Minibinder design against Holliday junction resolvase RecU

The target was Holliday junction resolvase RecU.

Target sequence: MATNAGKKFEEDFKNSVNTDEIFLQRLKDGTTGTVNGQMVRFKNKNLCDFLLFKDGQLVLVELKSFLGKSMSFSNIKSTVDEQQTFLYNLRLEAKKKNVKAYMILNFRDLSETYAIDIHNFDEFYKITNKKSINIDEVRQLGKQLFQQKKRTNYRYEISDLFN

Starting binder: MSEEEKRRLRKEARLLLKFLKASPEEFAIIVIGDYVEENAEEVKDDEEFREFYEALLEYALKMREAIEKGEDPSEIVKKMREILRKFAR

Co-folded model of the target and the binder:
Amino acid sequence: MATNAGKKFEEDFKNSVNTDEIFLQRLKDGTTGTVNGQMVRFKNKNLCDFLLFKDGQLVLVELKSFLGKSMSFSNIKSTVDEQQTFLYNLRLEAKKKNVKAYMILNFRDLSETYAIDIHNFDEFYKITNKKSINIDEVRQLGKQLFQQKKRTNYRYEISDLFN
Amino acid sequence: MSEEEKRRLRKEARLLLKFLKASPEEFAIIVIGDYVEENAEEVKDDEEFREFYEALLEYALKMREAIEKGEDPSEIVKKMREILRKFAR
């Protein structure tokens, strides 16, 4: 079940990006357009939620927002095969020159948000017998993003994703 | 569209051009499709902007076809960048 809270996190993340300096693009599956009056279809599977670009550096992010102190791996994709394919593709893209990829994990009831480099997440995923990653593991593998509450919205420190 | 909205879209096109100059062609194809779809409704009644986005998609499709055939997409990429440069000033 998609939640309004997950959509809220995505919108707050998007609104934290300085679009005067950063190219920001939401990525979708099954994108369509019109060429010469004909509808055409682009397929854009299994990449991530957003692409950000600044000063020659490309950043790919997948956003997950949830309650509790652990993220279930079912939150990444619906089956183990889809999870493995997703992690492989995102890691493969992150090997390219000047490309970084992160899992951005938002622990809603803790008001804490972390960015985990995709290579570090993939190493954990491959080694663990667990079906989830808990907050203590996330704190070891990732970097906390500063977040500030603005009345009803959060704003996140996006600059920490670039370097 | 208002002049403010046109100015915003031209600024975004300048950022897109910087991205395309630095990025592998496969990222260009992915991004252009989503970029155009996201803005399509906003520009539908402005002939200049609509024609710009249609041209951008046309070259993205040509680039995809060239890559799938194992052909060098360099000339297509140059033309796509020229379209963007003119639109972005």

All structures and binding outcomes here were predicted by computation, not measured.

The first mutant had leucine in place of Glu54, a binder helix 3 residue that only grazed the target's Thr34 and Val35. The complex was predicted to form less readily. Leucine stayed just as peripheral, so the contacts did not explain the loss.

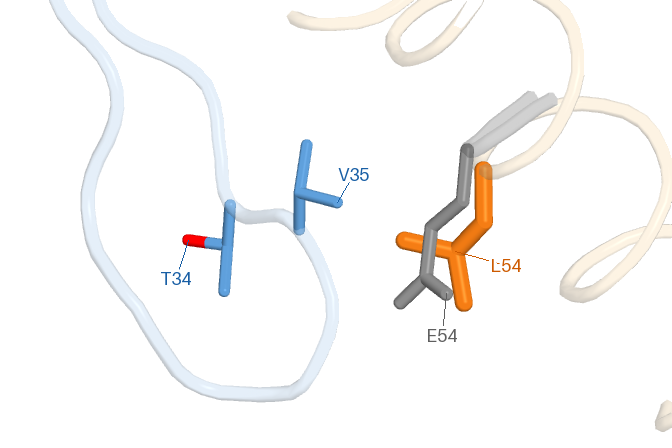
Leucine in place of Glu54 near Thr34 and Val35, with the old side chain gray, the new one orange and target residues blue. Throughout, dashed lines are the polar contacts of just the one model drawn; the description keeps to bonds found in a majority of the models.

Next came isoleucine in place of Phe19 and methionine in place of Asp34. In helix 1, Phe19 had rested against the target's Phe23, Leu51, Phe53 and Leu58. In helix 2, Asp34 had hydrogen-bonded to the target's Thr31, Asn44 and Lys28 backbone. The mutant was predicted to underperform the starting design badly, and it could not be placed reliably on the target. Losing the aromatic ring, the hydrogen bonds or both may have been responsible.

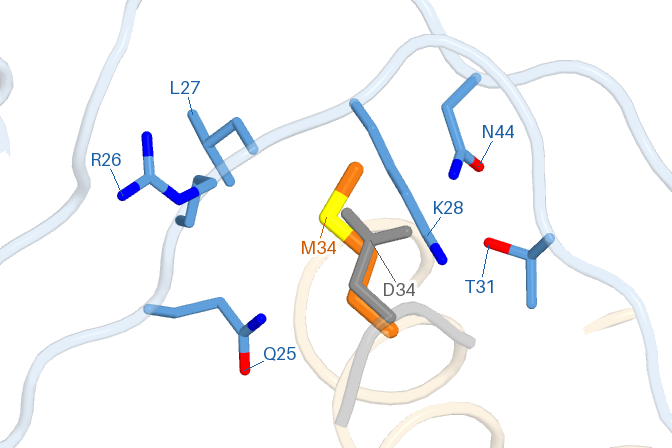
Methionine in place of Asp34, with target residues 25–28, Thr31 and Asn44.

Threonine was tried in place of Val31, which lay in helix 2 against the target's Phe23. The prediction was a large gain in affinity, and this mutant became the current lead. Threonine kept that contact and also reached the target's Gln25, while the binder's Ser23 gained a hydrogen bond to target Asn98. Similar in shape to valine but bearing a hydroxyl, threonine probably suited this border between greasy and polar surface.

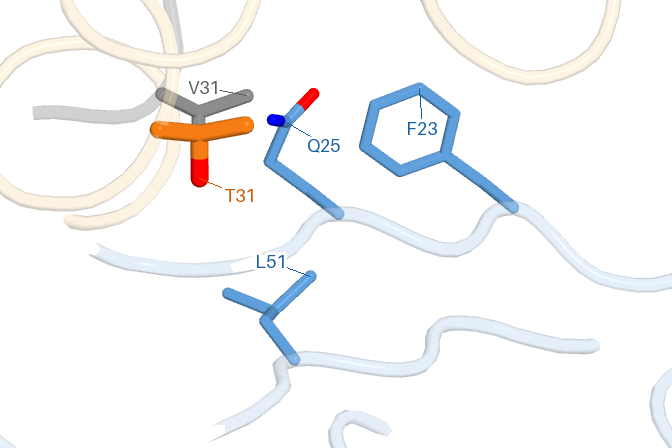
Threonine in place of Val31, with target Phe23, Gln25 and Leu51.

Methionine in place of Leu16, which touched the target's Phe23, was paired with lysine in place of Glu26, which formed a salt bridge with the target's Lys96 but sat near its Glu93. The binder was predicted to bind more weakly. Methionine kept its contact, and lysine lay against the target's Lys96 and Val99. Trading a salt bridge for adjacent positive charges was a plausible cause, though the changes were not separated.

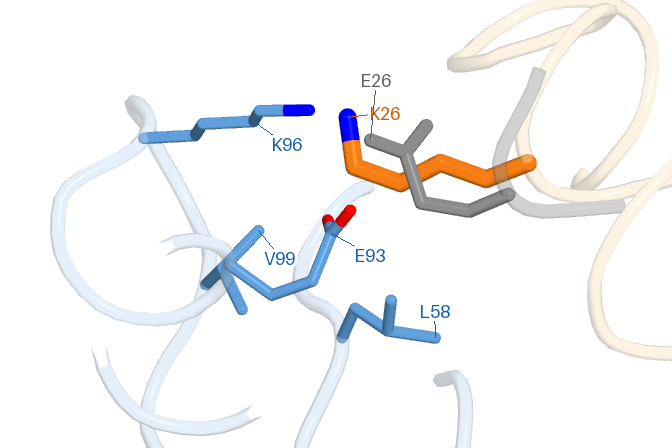
Lysine in place of Glu26, with target Leu58, Glu93, Lys96 and Val99.

Another mutant had tyrosine in place of Asp34 and alanine in place of Tyr35. Asp34 had hydrogen-bonded to the target's Asn44 and Lys28 backbone, and Tyr35 had covered its Phe23 and Gln25. The complex was predicted to form far less readily. No dependable binding arrangement emerged, so the contacts could not apportion the blame.

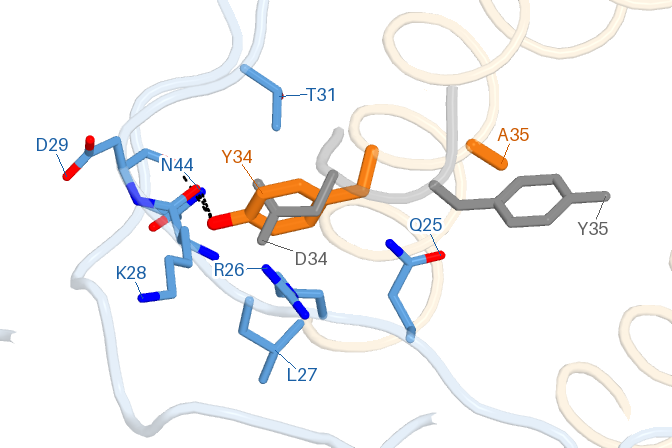
Tyrosine in place of Asp34 and alanine in place of Tyr35, with target residues 25–29, Thr31 and Asn44.

Tyrosine in place of Asp34, beside the target's Gln25, Leu27 and Lys28, was then assessed alone. It was predicted to fall far short of the current lead. Tyrosine reached the target's Lys43 and hydrogen-bonded to the backbone of its Leu27 and Lys45, but aspartate's hydrogen bonds were gone. This change alone sufficed for a large loss, suggesting that the lysine-rich site preferred a small acidic group.

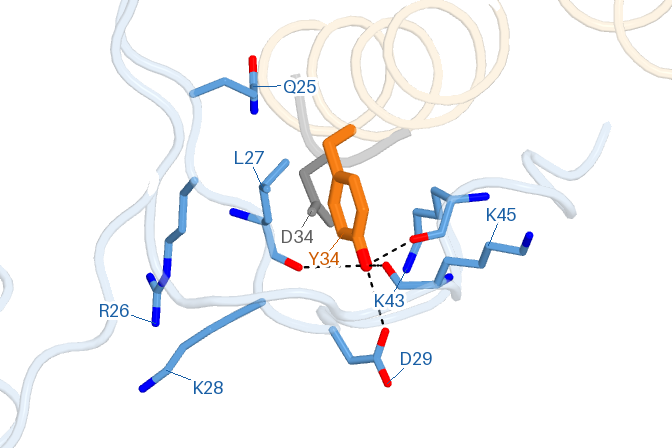
Tyrosine in place of Asp34, with target residues 25–29, Lys43 and Lys45.

Phenylalanine went in place of Leu15, which touched the target's Glu21 and Phe23 from helix 1. A loss in affinity was predicted. The ring additionally met the target's Asp20 and Ile22, but a bulkier nonpolar group may have been a poor match for this acidic loop.

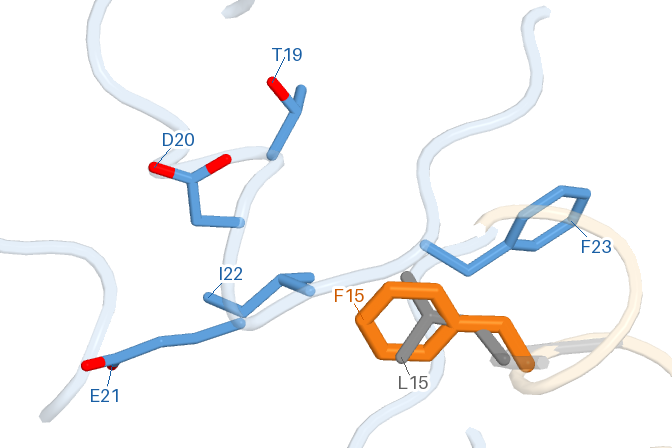
Phenylalanine in place of Leu15, with target residues 19–23.

Leucine in place of Ile30 came with aspartate in place of Glu38, both in helix 2. Ile30 had contacted the target's Leu27, Leu47 and Leu51, and Glu38 had hydrogen-bonded to its Gln25. The binder was predicted to bind more strongly and became the current lead, keeping Thr31. Leucine retained the Leu47 and Leu51 contacts, while aspartate kept the hydrogen bond and added a salt bridge to the target's Lys28. That charge pair may have helped, but neither change was tested alone.

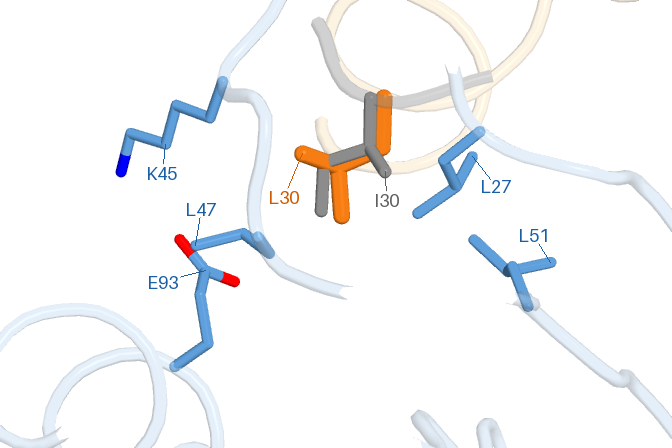
Leucine in place of Ile30, with target Leu27, Lys45, Leu47, Leu51 and Glu93.

On this background, phenylalanine in place of Leu15 was combined with tyrosine in place of Asp34. The old residues had touched the target's Glu21 to Phe23 and its Gln25, Leu27 and Lys28, respectively. The complex was predicted to form much less readily. Phenylalanine touched only Glu21. Tyrosine preserved the hydrogen bond to the Lys28 backbone, so that bond was apparently not enough to carry the pair.

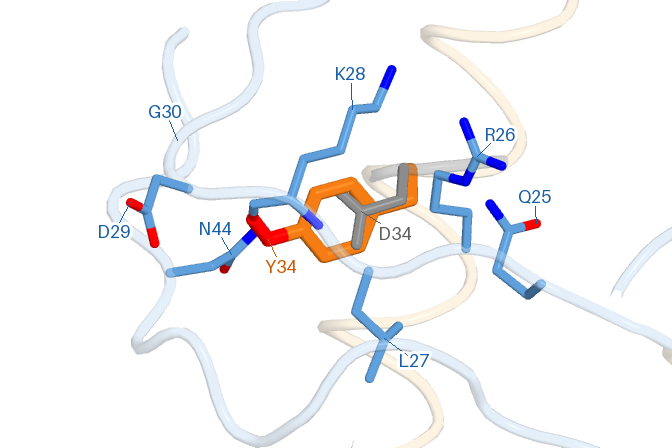
Tyrosine in place of Asp34, with target residues 25–30 and Asn44.

Leucine in place of Phe19, which sat in the target's hydrophobic patch around Phe53, was assessed with lysine in place of Glu37, which touched its Thr31. The mutant was predicted to underperform the current lead. Leucine no longer reached the target's Leu51, while lysine added a hydrogen bond to its Gly30 backbone. Poorer filling of the patch was a possible reason, though lysine could also have contributed.

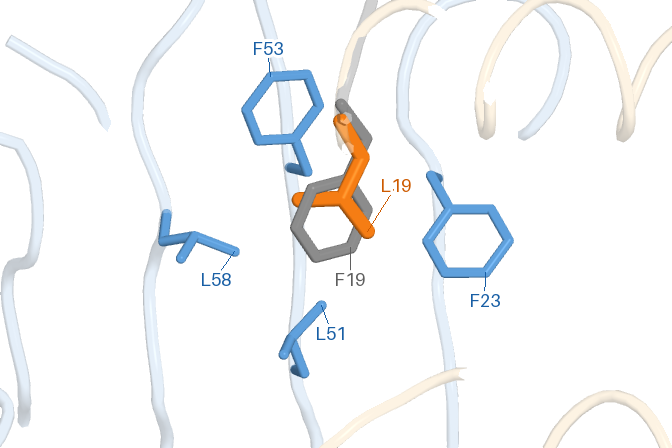
Leucine in place of Phe19, with target Phe23, Leu51, Phe53 and Leu58.

Histidine was put in place of Leu61, a helix 3 residue resting on the target's Val40 and Phe42. Predicted affinity fell. Histidine made no lasting contact with the target, probably because its polar ring suited these greasy strand residues less well.

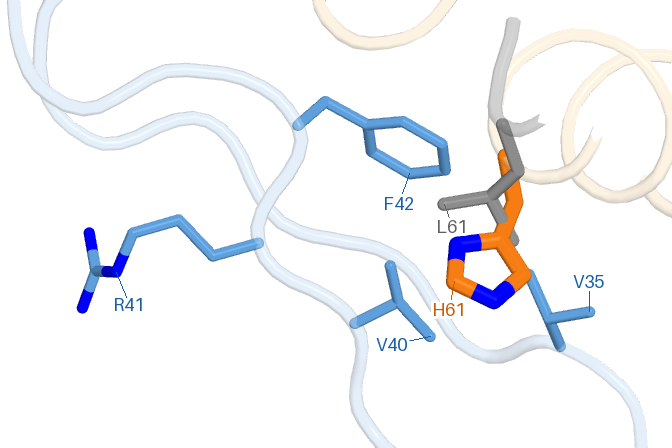
Histidine in place of Leu61, with target Val35, Val40, Arg41 and Phe42.

Leucine in place of Phe19 was also paired with tyrosine in place of Asp34, altering the binder's contacts with the hydrophobic patch and with the target's Lys28 backbone. Binding was predicted to be far weaker. The binder shifted, leucine touched only the target's Leu51 and Phe53, and tyrosine hydrogen-bonded to its Asn44 backbone instead. Disturbing both sites may have let the binder slip.

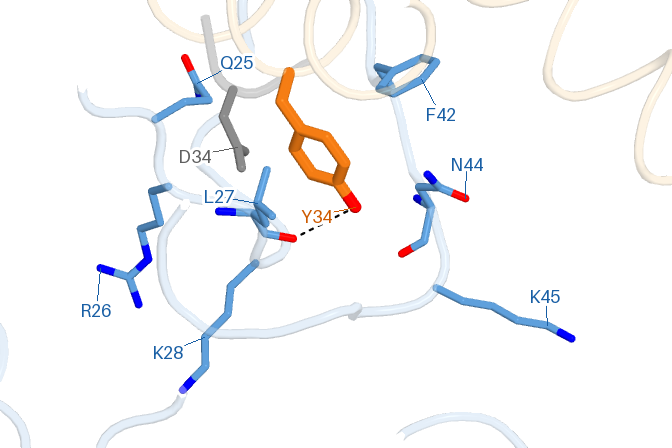
Tyrosine in place of Asp34, with the old binder overlaid on the new pose and target residues 25–28, Phe42, Asn44 and Lys45.

Phenylalanine in place of Leu15, beside the target's Glu21 to Phe23, was joined by glutamine in place of Ala22, which lay against its Phe53 and Gly56. The complex was predicted to form far less readily. Phenylalanine again approached the target's Asp20, and glutamine hydrogen-bonded to the Gly56 backbone. The loss exceeded that from phenylalanine alone in the earlier lead, hinting that glutamine crowded a site suited to alanine.

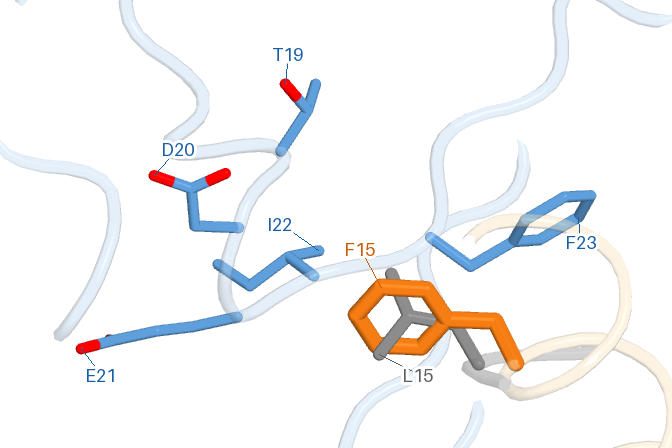
Phenylalanine in place of Leu15, with target residues 19–23.

Arginine was assessed in place of Leu57, which met the target's Gly33, Val35 and Phe42 from helix 3. The mutant was predicted to do far worse than the current lead. The binder moved, and arginine found no stable partner on the target. A long, charged side chain probably could not settle on this nonpolar surface.

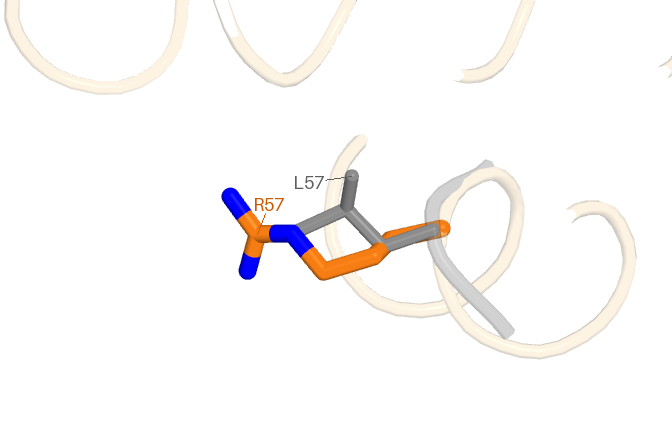
Arginine in place of Leu57, with the old binder overlaid on the new pose and no target residue near enough to draw.

Alanine went in place of Glu26, which touched the target's Leu58 and paired with its Lys96 near Glu93. The prediction was a loss in affinity. Alanine merely brushed Leu58. As the lysine mutant had hinted, the salt bridge seemed to be worth more than any repulsion from Glu93 cost.

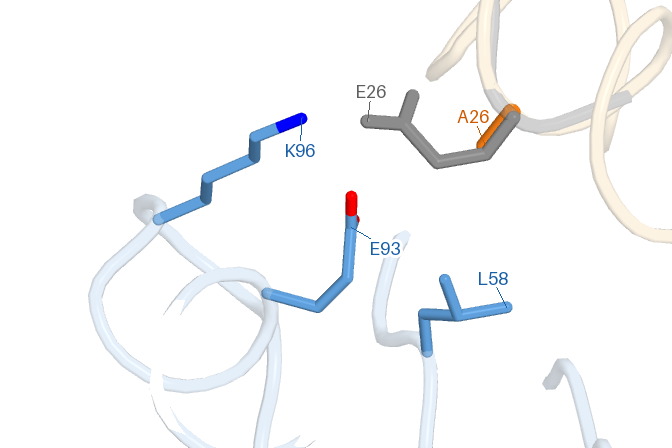
Alanine in place of Glu26, with target Leu58, Glu93 and Lys96.

Tyrosine was tried in place of Ser23, a binder loop residue hydrogen-bonded to the target's Asn98. Binding was predicted to be much weaker. Tyrosine leaned on the target's Phe53, Leu58 and Val99, the binder shifted, and its Phe19 lost contact with Leu58. The large ring may have displaced existing packing, besides removing the hydrogen bond.

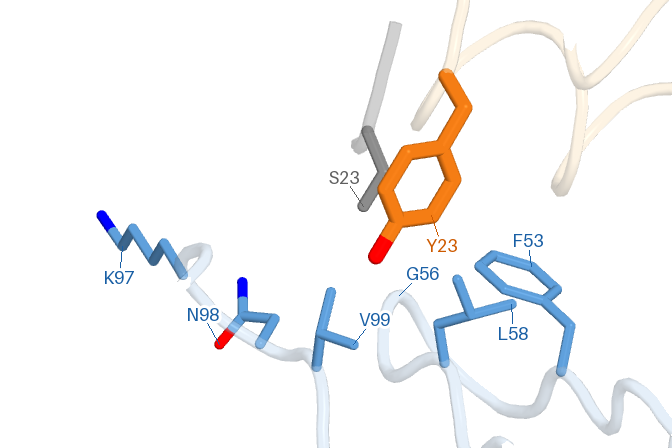
Tyrosine in place of Ser23, with target Phe53, Gly56, Leu58 and residues 97–99.

The best design overall carried threonine in place of Val31, leucine in place of Ile30 and aspartate in place of Glu38. It was predicted to bind far better than the starting design, with a confidently modelled interface.

Final binder: MSEEEKRRLRKEARLLLKFLKASPEEFAILTIGDYVEDNAEEVKDDEEFREFYEALLEYALKMREAIEKGEDPSEIVKKMREILRKFAR

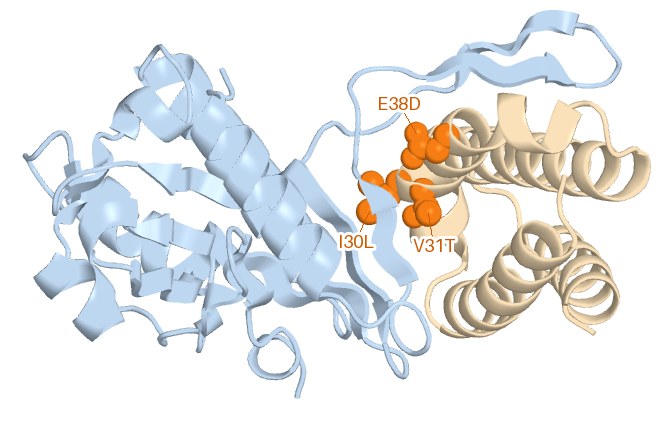
The final complex, with the target pale blue, the binder pale orange and the changed side chains as orange spheres.

The predictions favored a binder covering two nonpolar areas of RecU. The patch around the target's Phe23, Leu51 and Phe53 took the binder's aromatic Phe19, flanked by Leu15, Leu30 and a small Ala22. The surface around the target's Val35, Val40 and Phe42 called for the binder's aliphatic Leu57 and Leu61. Around these areas, the predictions favored compact polar or acidic binder residues: Thr31 beside the target's Gln25, Asp34 and Asp38 by its Lys28, Glu26 opposite its Lys96, and Ser23 at its Asn98. They disfavored aromatic rings at binder positions 15, 23 and 34, polar or charged replacements at 57 and 61, and removal of the acid at 26. Mutants with a smaller residue at 19 also lost predicted affinity, though always alongside a second change.